The target is the Reductase C-terminal domain-containing protein from Sphingopyxis, possibly just one domain of it.

Target sequence: MLNGANANARTAMAGISSGANELSLRGDPATGAFSVFCFRDRRLLAVESVNRPQDQRAARKLILTQGLTPDQARDEDADLRAITAVRQECIGA

Starting nanobody, numbered sequentially along the chain: QVQLQESGGGLVQPGGSLRLSCAASGTSFSYLHLGWYRQAPGKERELVASISLLGNTNYAESVEGRFTISRDNVKNTLYLQMNSLKPEDTAMYYCRDLISDSWGQGTQVTVSS

A model of the two together, with the target as the first chain:
Amino acid sequence: MLNGANANARTAMAGISSGANELSLRGDPATGAFSVFCFRDRRLLAVESVNRPQDQRAARKLILTQGLTPDQARDEDADLRAITAVRQECIGA
Amino acid sequence: QVQLQESGGGLVQPGGSLRLSCAASGTSFSYLHLGWYRQAPGKERELVASISLLGNTNYAESVEGRFTISRDNVKNTLYLQMNSLKPEDTAMYYCRDLISDSWGQGTQVTVSS
């Protein structure tokens, strides 16, 4: 099982992707650094990452707060930390 | 660019089993997010099962409990074990890399009494 083996890539995941019906790719698999954002009906369920710890640092908040769109997930210019900050403010208000 | 080639289709009786294979080449197999899709005559292509690079699986309701998706990263091969086959499982089955949106040519599965 790949989840229990860390051969030559640093892999990590947040959430559970069961039931996902839409995937957004962030990063580039050809470089060996990328994340797959797994959505169901545009709700973020899980983030699976290879050599992208920055995506994983944001992932748990993004799953909890919801608001990340599939387009934002694939847009490497989108600042995932900024998105979590805006969503946290909205939820907290 | 990934190249995908399915095999293992055929004619099988209801209640029977069949194992489909999909050989992948042209990229690192371990990084692929792979799935099996099927298309019956007159119907749209539908997801049957998918398996992520980290081994997480997802199944259509109609096949859950009967079909098992798996991957062998040493052999660069995706599998679909199909048990308890029904006539409604009759379709052309396609392998897909969900990240690059690459498709195989398909393999026919026919379930008939």

Nothing here was measured: every structure and every effect on binding is a model's prediction.

## Round 1: Position 98

Binder L98, in CDR3, rests against target L23. Does L98V undermine what the starting design already does well?

Prediction: Yes, it undermines it. The model cannot settle on a bound arrangement, so there are no new contacts to inspect. Valine is hydrophobic but a carbon shorter, and may fall short of target L23. L98 stays.

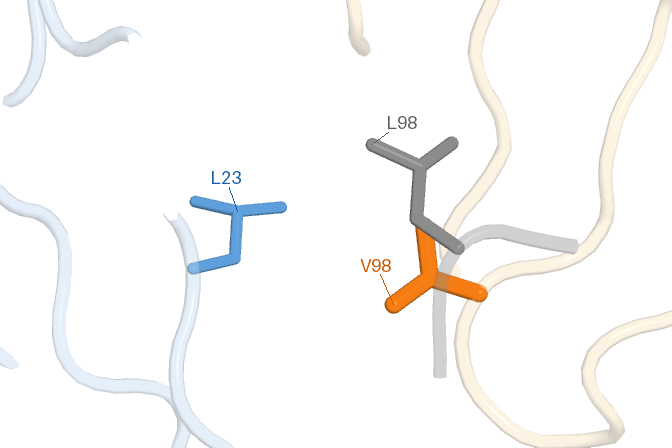
L98V beside target L23, with the old side chain gray, the new one orange and target residues blue. The close-ups each come from a single predicted structure, whose polar contacts are dashed; the text follows the consensus of the predictions, so the two can differ.

## Round 2: Positions 31, 56 and 57

In the binder's CDR1, Y31 lies against target G32, F34 and V50. In CDR2, N56 hydrogen-bonds to target E48 and T57 grazes target S18. Do Y31F, N56F and T57L together improve binding?

Prediction: No, a regression, with no dependable placement of the binder. Phenylalanine cannot make the side-chain hydrogen bond to target E48, a plausible cost, but we cannot separate the swaps. None is kept.

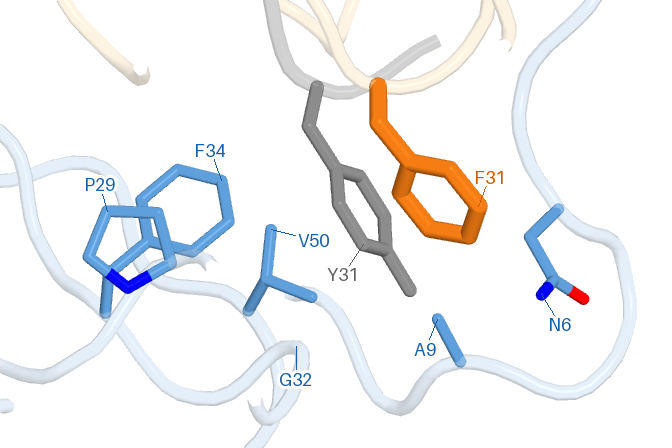
Y31F, with target residues including G32, F34 and V50.

## Round 3: Position 54

Binder L54, in CDR2, nestles against target T11, M13 and E48, all strand residues. Is binding better after L54P, or not?

Prediction: Not. It's worse, and the binder's position becomes uncertain. Proline lacks both leucine's reach and a backbone NH, so it probably fits these strands poorly. L54 stays.

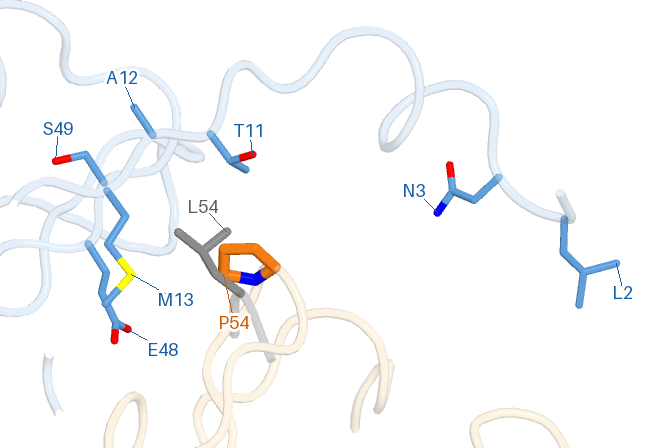
L54P, with target residues including T11, M13 and E48.

## Round 4: Position 30

Binder S30, in CDR1, has no consistent partner on the target. Does S30Y undermine the existing interface?

Prediction: Yes, it does, and no reliable complex emerges. The contacts do not explain why, though a bulky ring might disturb the loop. The starting design remains the best design so far.

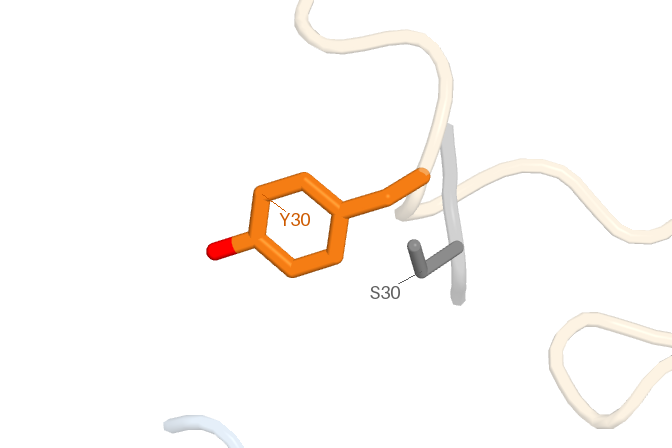
S30Y, with no target residue near enough to be drawn.

## Round 5: Position 56

Binder N56 hydrogen-bonds to target E48 from CDR2. Does the N56Q variant represent an improvement in binding?

Prediction: Yes, an improvement. Q56 keeps the bond to target E48, leans on M13 and adds hydrogen bonds to the backbone of G15 and S17, although binder Y31 loses touch with target V50. The extra methylene seems to let the same amide group bridge a target strand and the nearby loop. N56Q is carried forward.

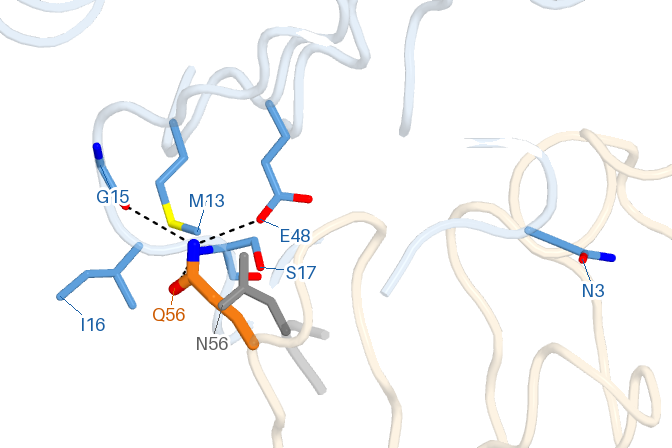
N56Q, with target residues including M13, G15, S17 and E48.

## Round 6: Position 58

In the best design so far, CDR2 residue N58 sits against target S18 and hydrogen-bonds to it. Is binding better after N58P, or not?

Prediction: Not; it is worse. The binder repositions, with P58 against target S17 and binder S30 and N73 reaching target N3. Proline's side chain cannot hydrogen-bond, and the new contacts apparently do not make up for that. N58 stays.

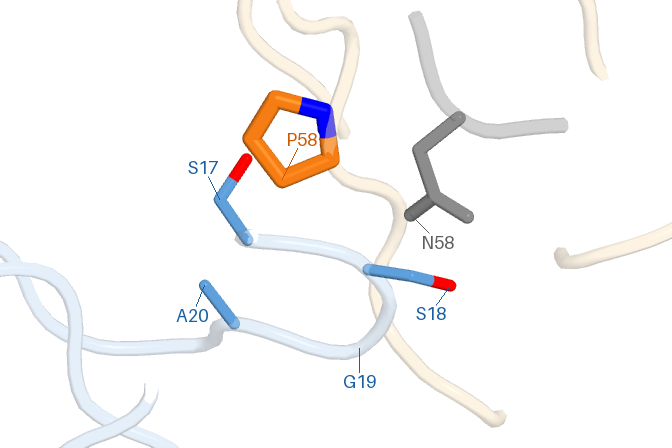
N58P beside target loop residues S17, S18, G19 and A20.

## Round 7: Position 52

Binder S52, in CDR2, hydrogen-bonds to target E48. Does S52D undermine what the best design so far does well?

Prediction: Yes, severely. The model finds no convincing way to dock the binder. Aspartate replaces a hydrogen-bond donor with a negative charge beside a glutamate, so repulsion is a likely cause. S52 stays.

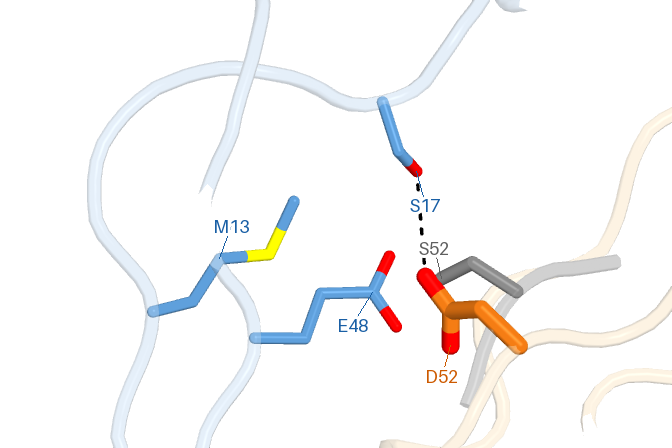
S52D, with target M13, S17 and E48.

## Round 8: Position 58

Binder N58 still touches and hydrogen-bonds to target S18. Does the N58E variant improve binding?

Prediction: Yes, it does. E58 stays against target S18 and now hydrogen-bonds to the backbone of G19. A longer side chain ending in a carboxylate probably suits this loop, where a backbone NH can serve as donor. N58E joins N56Q in the best design so far.

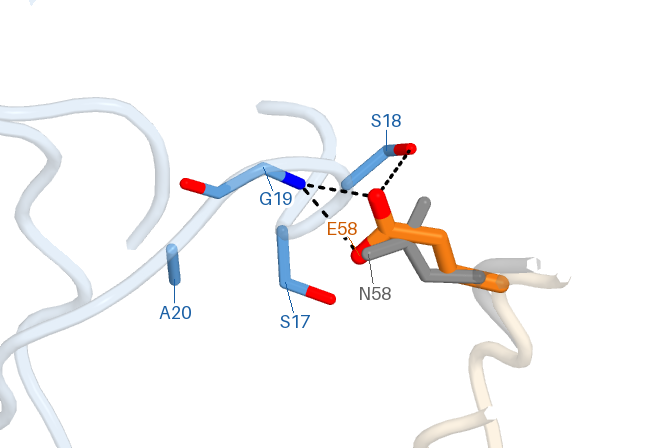
N58E beside target S17, S18, G19 and A20.

## Round 9: Positions 33, 57 and 99

Binder H33 in CDR1 and I99 in CDR3 both touch target L23, while T57 in CDR2 has no lasting contact. Is binding better after H33Y, T57L and I99L, or not?

Prediction: Better, yes. Y33 keeps target L23 and adds V36, L99 moves over to V36, and L57 remains without a partner. Fuller coverage of this hydrophobic strand surface may be the reason, but no single swap can take the credit. All three are carried forward.

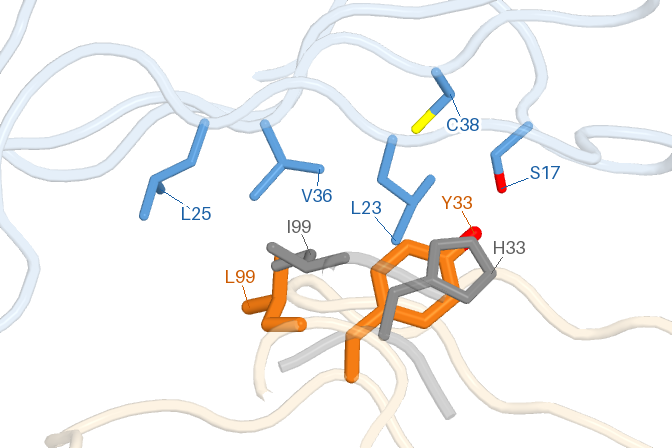
H33Y and I99L, with target residues including L23, L25 and V36.

## Round 10: Positions 31, 33 and 52

Binder Y31 now lies against target F34 and V50, Y33 covers target L23 and V36, and S52 hydrogen-bonds to target E48. Do Y31N, Y33N and S52P undermine that arrangement?

Prediction: Yes, badly. N31 holds no regular contact, N33 retains only target L23, and P52 bonds through its backbone to target N3. The binder moves, and its Q56 loses target M13 and S17. Removing two rings and the serine hydroxyl probably weakens both hydrophobic and polar anchoring, in unknown shares. None is kept.

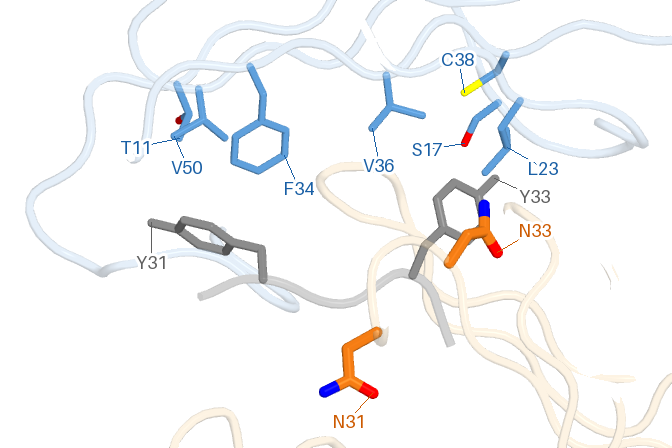
Y33N and Y31N, with target residues including L23, F34, V36 and V50.

## Round 11: Positions 31, 33 and 54

Binder Y31 touches target F34 and V50, and Y33 touches target L23 and V36. Binder L54 spans target T11, A12, M13 and E48, with a backbone hydrogen bond to E48. Are Y31H, Y33Q and L54I an improvement?

Prediction: No, a large regression, with no trustworthy bound structure. Smaller, polar replacements for the tyrosines may suit the hydrophobic surface poorly, and isoleucine's branching near the backbone may alter the fit. We cannot tell which matters most, and all are dropped.

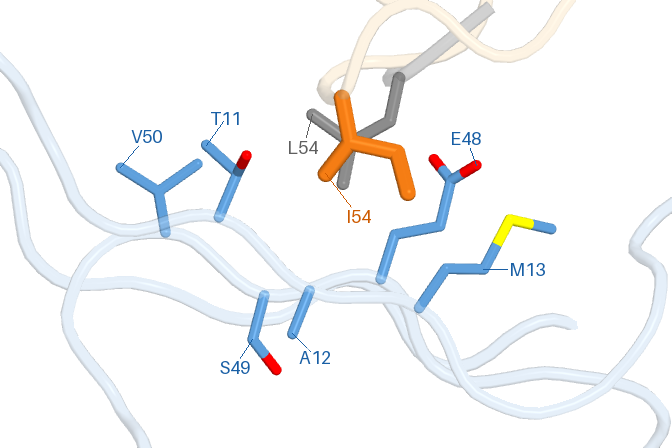
L54I, with target residues including T11, A12, M13 and E48.

## Round 12: Position 99

Binder L99, in CDR3, rests on target V36. Is binding better after L99F, or not?

Prediction: Better, yes. F99 lies across target L23 and L25. Binder Y33 gives up target V36, reaches S17 and A20, and hydrogen-bonds to the S17 backbone, while binder Y31 loses target F34. The broad ring seems to cover the leucines well and may let Y33 turn toward the target's loop. L99F is carried forward.

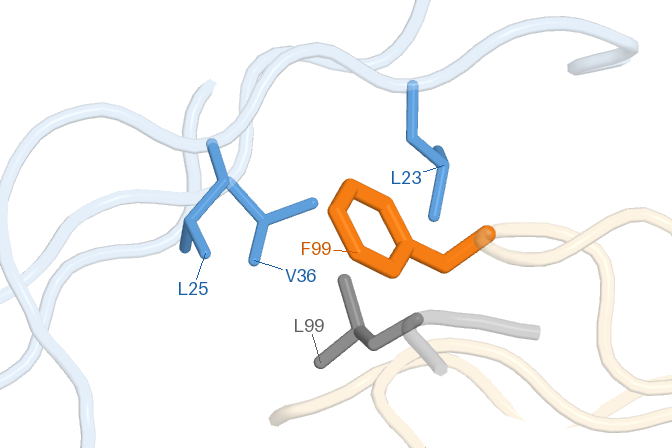
L99F, with target L23, L25 and V36.

## Round 13: Position 30

Binder S30 still has no regular contact with the target. Does S30P undermine what the best design so far does well?

Prediction: Yes, by a wide margin. P30 only brushes target N3, while binder Y33 loses target A20 and C38 and binder L53 no longer presses against target E48. As with tyrosine here, the harm may be indirect, through a change in the shape of CDR1. S30 stays.

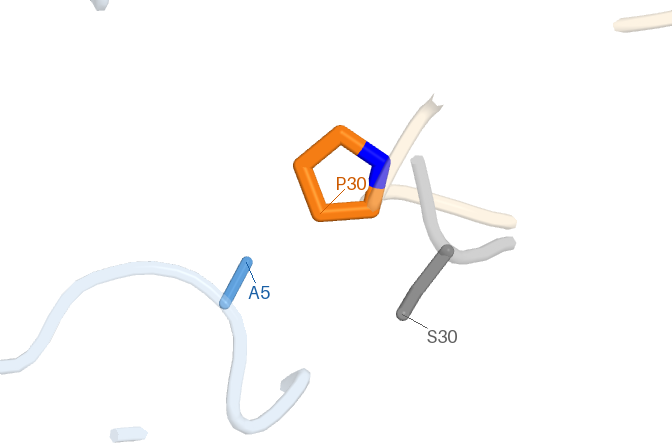
S30P near target A5, with the old binder superimposed on the new pose.

## Round 14: Position 52

Binder S52 donates its hydrogen bond to target E48. Does S52R, which offers a positive charge, improve binding?

Prediction: No, a large regression. R52 lies against target E48 but hydrogen-bonds to S17 instead. The binder shifts, bringing its framework residue L47 onto target N21 and L23, and its Y33 loses target S17. Since both charges fare poorly here, the site probably needs serine's small, neutral donor. S52 stays.

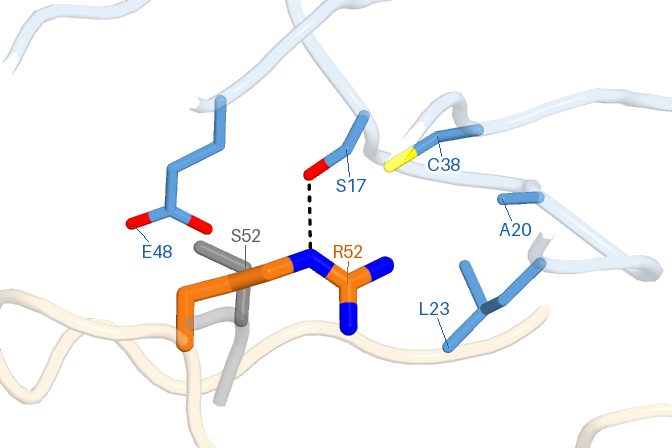
S52R, with target residues including S17, L23 and E48.

## Round 15: Positions 30, 53 and 98

Binder S30 has no fixed partner. Binder L53, in CDR2, touches target F34, V36 and E48, with a backbone hydrogen bond to E48, and L98 touches target A20, N21 and L23. Is binding better after S30D, L53A and L98I, or not?

Prediction: Not. It's far worse. D30 finds no partner, A53 keeps only the backbone bond, and I98 keeps only target L23. The binder reorients, and its Y33 loses target A20 and C38. Thinner packing at both leucine positions is a plausible cause, though the swaps are not separated. None is kept.

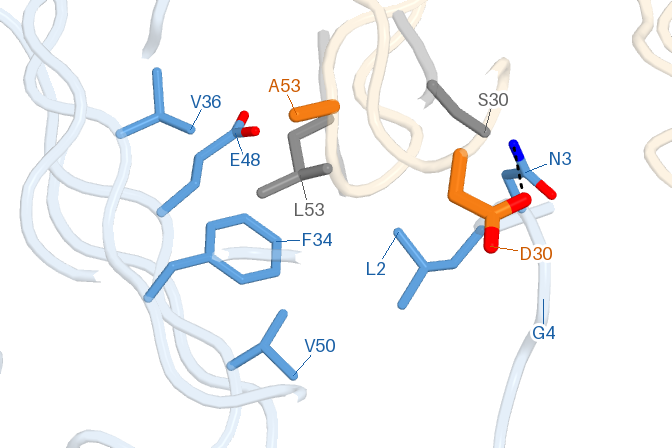
L53A and S30D, with target residues including F34, V36 and E48.

## Round 16: Positions 56, 58 and 99

Binder Q56 touches target M13 and I16 and hydrogen-bonds to G15, S17 and E48. Binder E58 holds target S18 and G19, and F99 covers target L23 and L25. Do Q56N, E58G and F99I undermine this network?

Prediction: Yes, heavily. N56 keeps only the bond to target E48, G58 skims S18, and I99 scarcely reaches the two leucines. The binder slides, and its Y33 loses target S17 and A20. All three replacements are smaller, consistent with the earlier hints that reach matters at these positions. All are dropped.

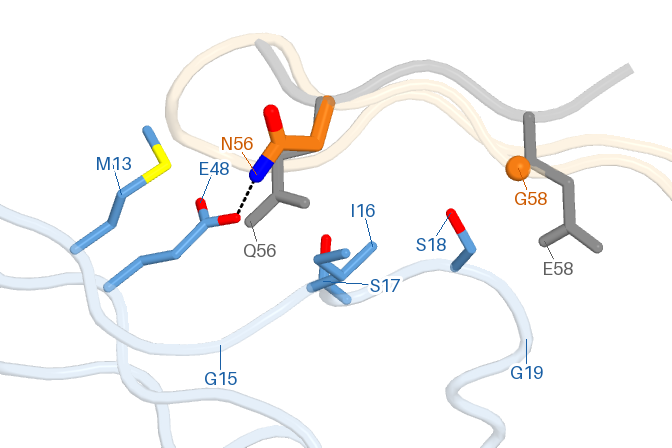
Q56N and E58G, with target residues including M13, S17, S18, G19 and E48.

## Round 17: Position 53

Binder L53 sits against target F34, V36 and E48, its backbone bonded to E48. Is the L53T variant an improvement?

Prediction: No, a regression. T53 keeps target V36 and the backbone bond but no longer packs against F34 or E48. Binder Y31 regains target F34, while Y33 loses target A20 and C38. Like alanine, threonine is probably too small to fill this largely hydrophobic site. L53 stays.

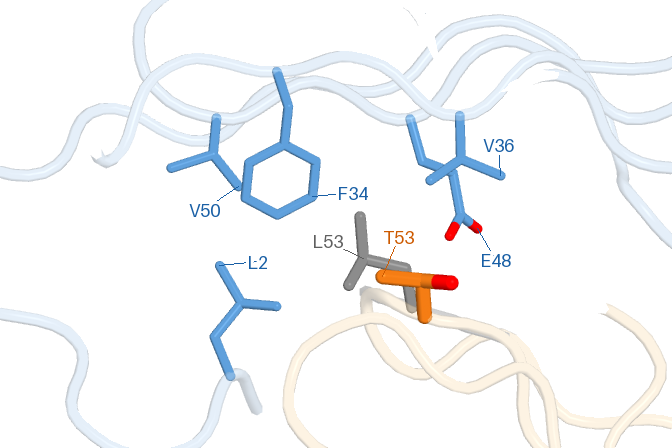
L53T, with target residues including F34, V36 and E48.

## Round 18: Position 32

Binder L32, in CDR1, lies against target L25 and V36. Is binding better after L32G, or not?

Prediction: Not; it is worse. G32 makes no persistent contact, and binder Y33 and L98 both lose target A20. Removing the side chain likely leaves a gap in the hydrophobic cluster and loosens the loop. L32 stays.

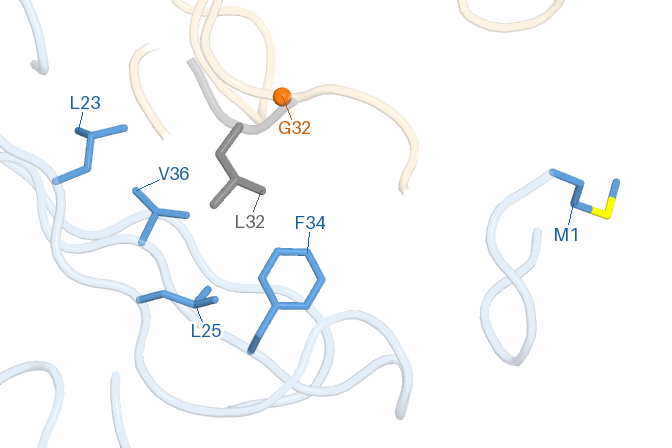
L32G, with target residues including L25, F34 and V36.

## What the predictions favor

The best design overall comes from round 12 and is predicted to bind far better than the start, with a confidently modelled interface. Its net swaps are H33Y, N56Q, T57L, N58E and I99F.

Final sequence: QVQLQESGGGLVQPGGSLRLSCAASGTSFSYLYLGWYRQAPGKERELVASISLLGQLEYAESVEGRFTISRDNVKNTLYLQMNSLKPEDTAMYYCRDLFSDSWGQGTQVTVSS

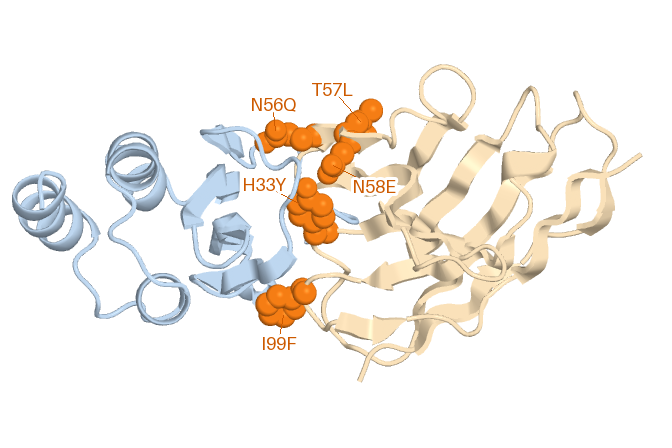
The whole final complex, with the target pale blue, the binder pale orange and side chains that differ from the start as orange spheres.

Over target L23, L25, F34 and V36, the predictions favor large hydrophobic side chains: leucine at binder positions 32, 53 and 98, and phenylalanine at 99. Binder Y33 links this surface to target S17, though its contribution is never isolated. Binder L54 covers target T11 to M13, and F29 touches target P29.

Around target E48 and the G15 to A20 loop, they favor polar groups of the right length: a small serine at binder position 52, a longer glutamine at 56 and a glutamate at 58. The backbones of binder L53 and L54 add hydrogen bonds to target E48. Binder L57 shows no clear role.

The predictions argue against shrinking the hydrophobic side chains, placing either charge at binder position 52, or putting proline at 30, 54 or 58. They also favor keeping serine over tyrosine at binder position 30, even though that serine has no regular contact with the target.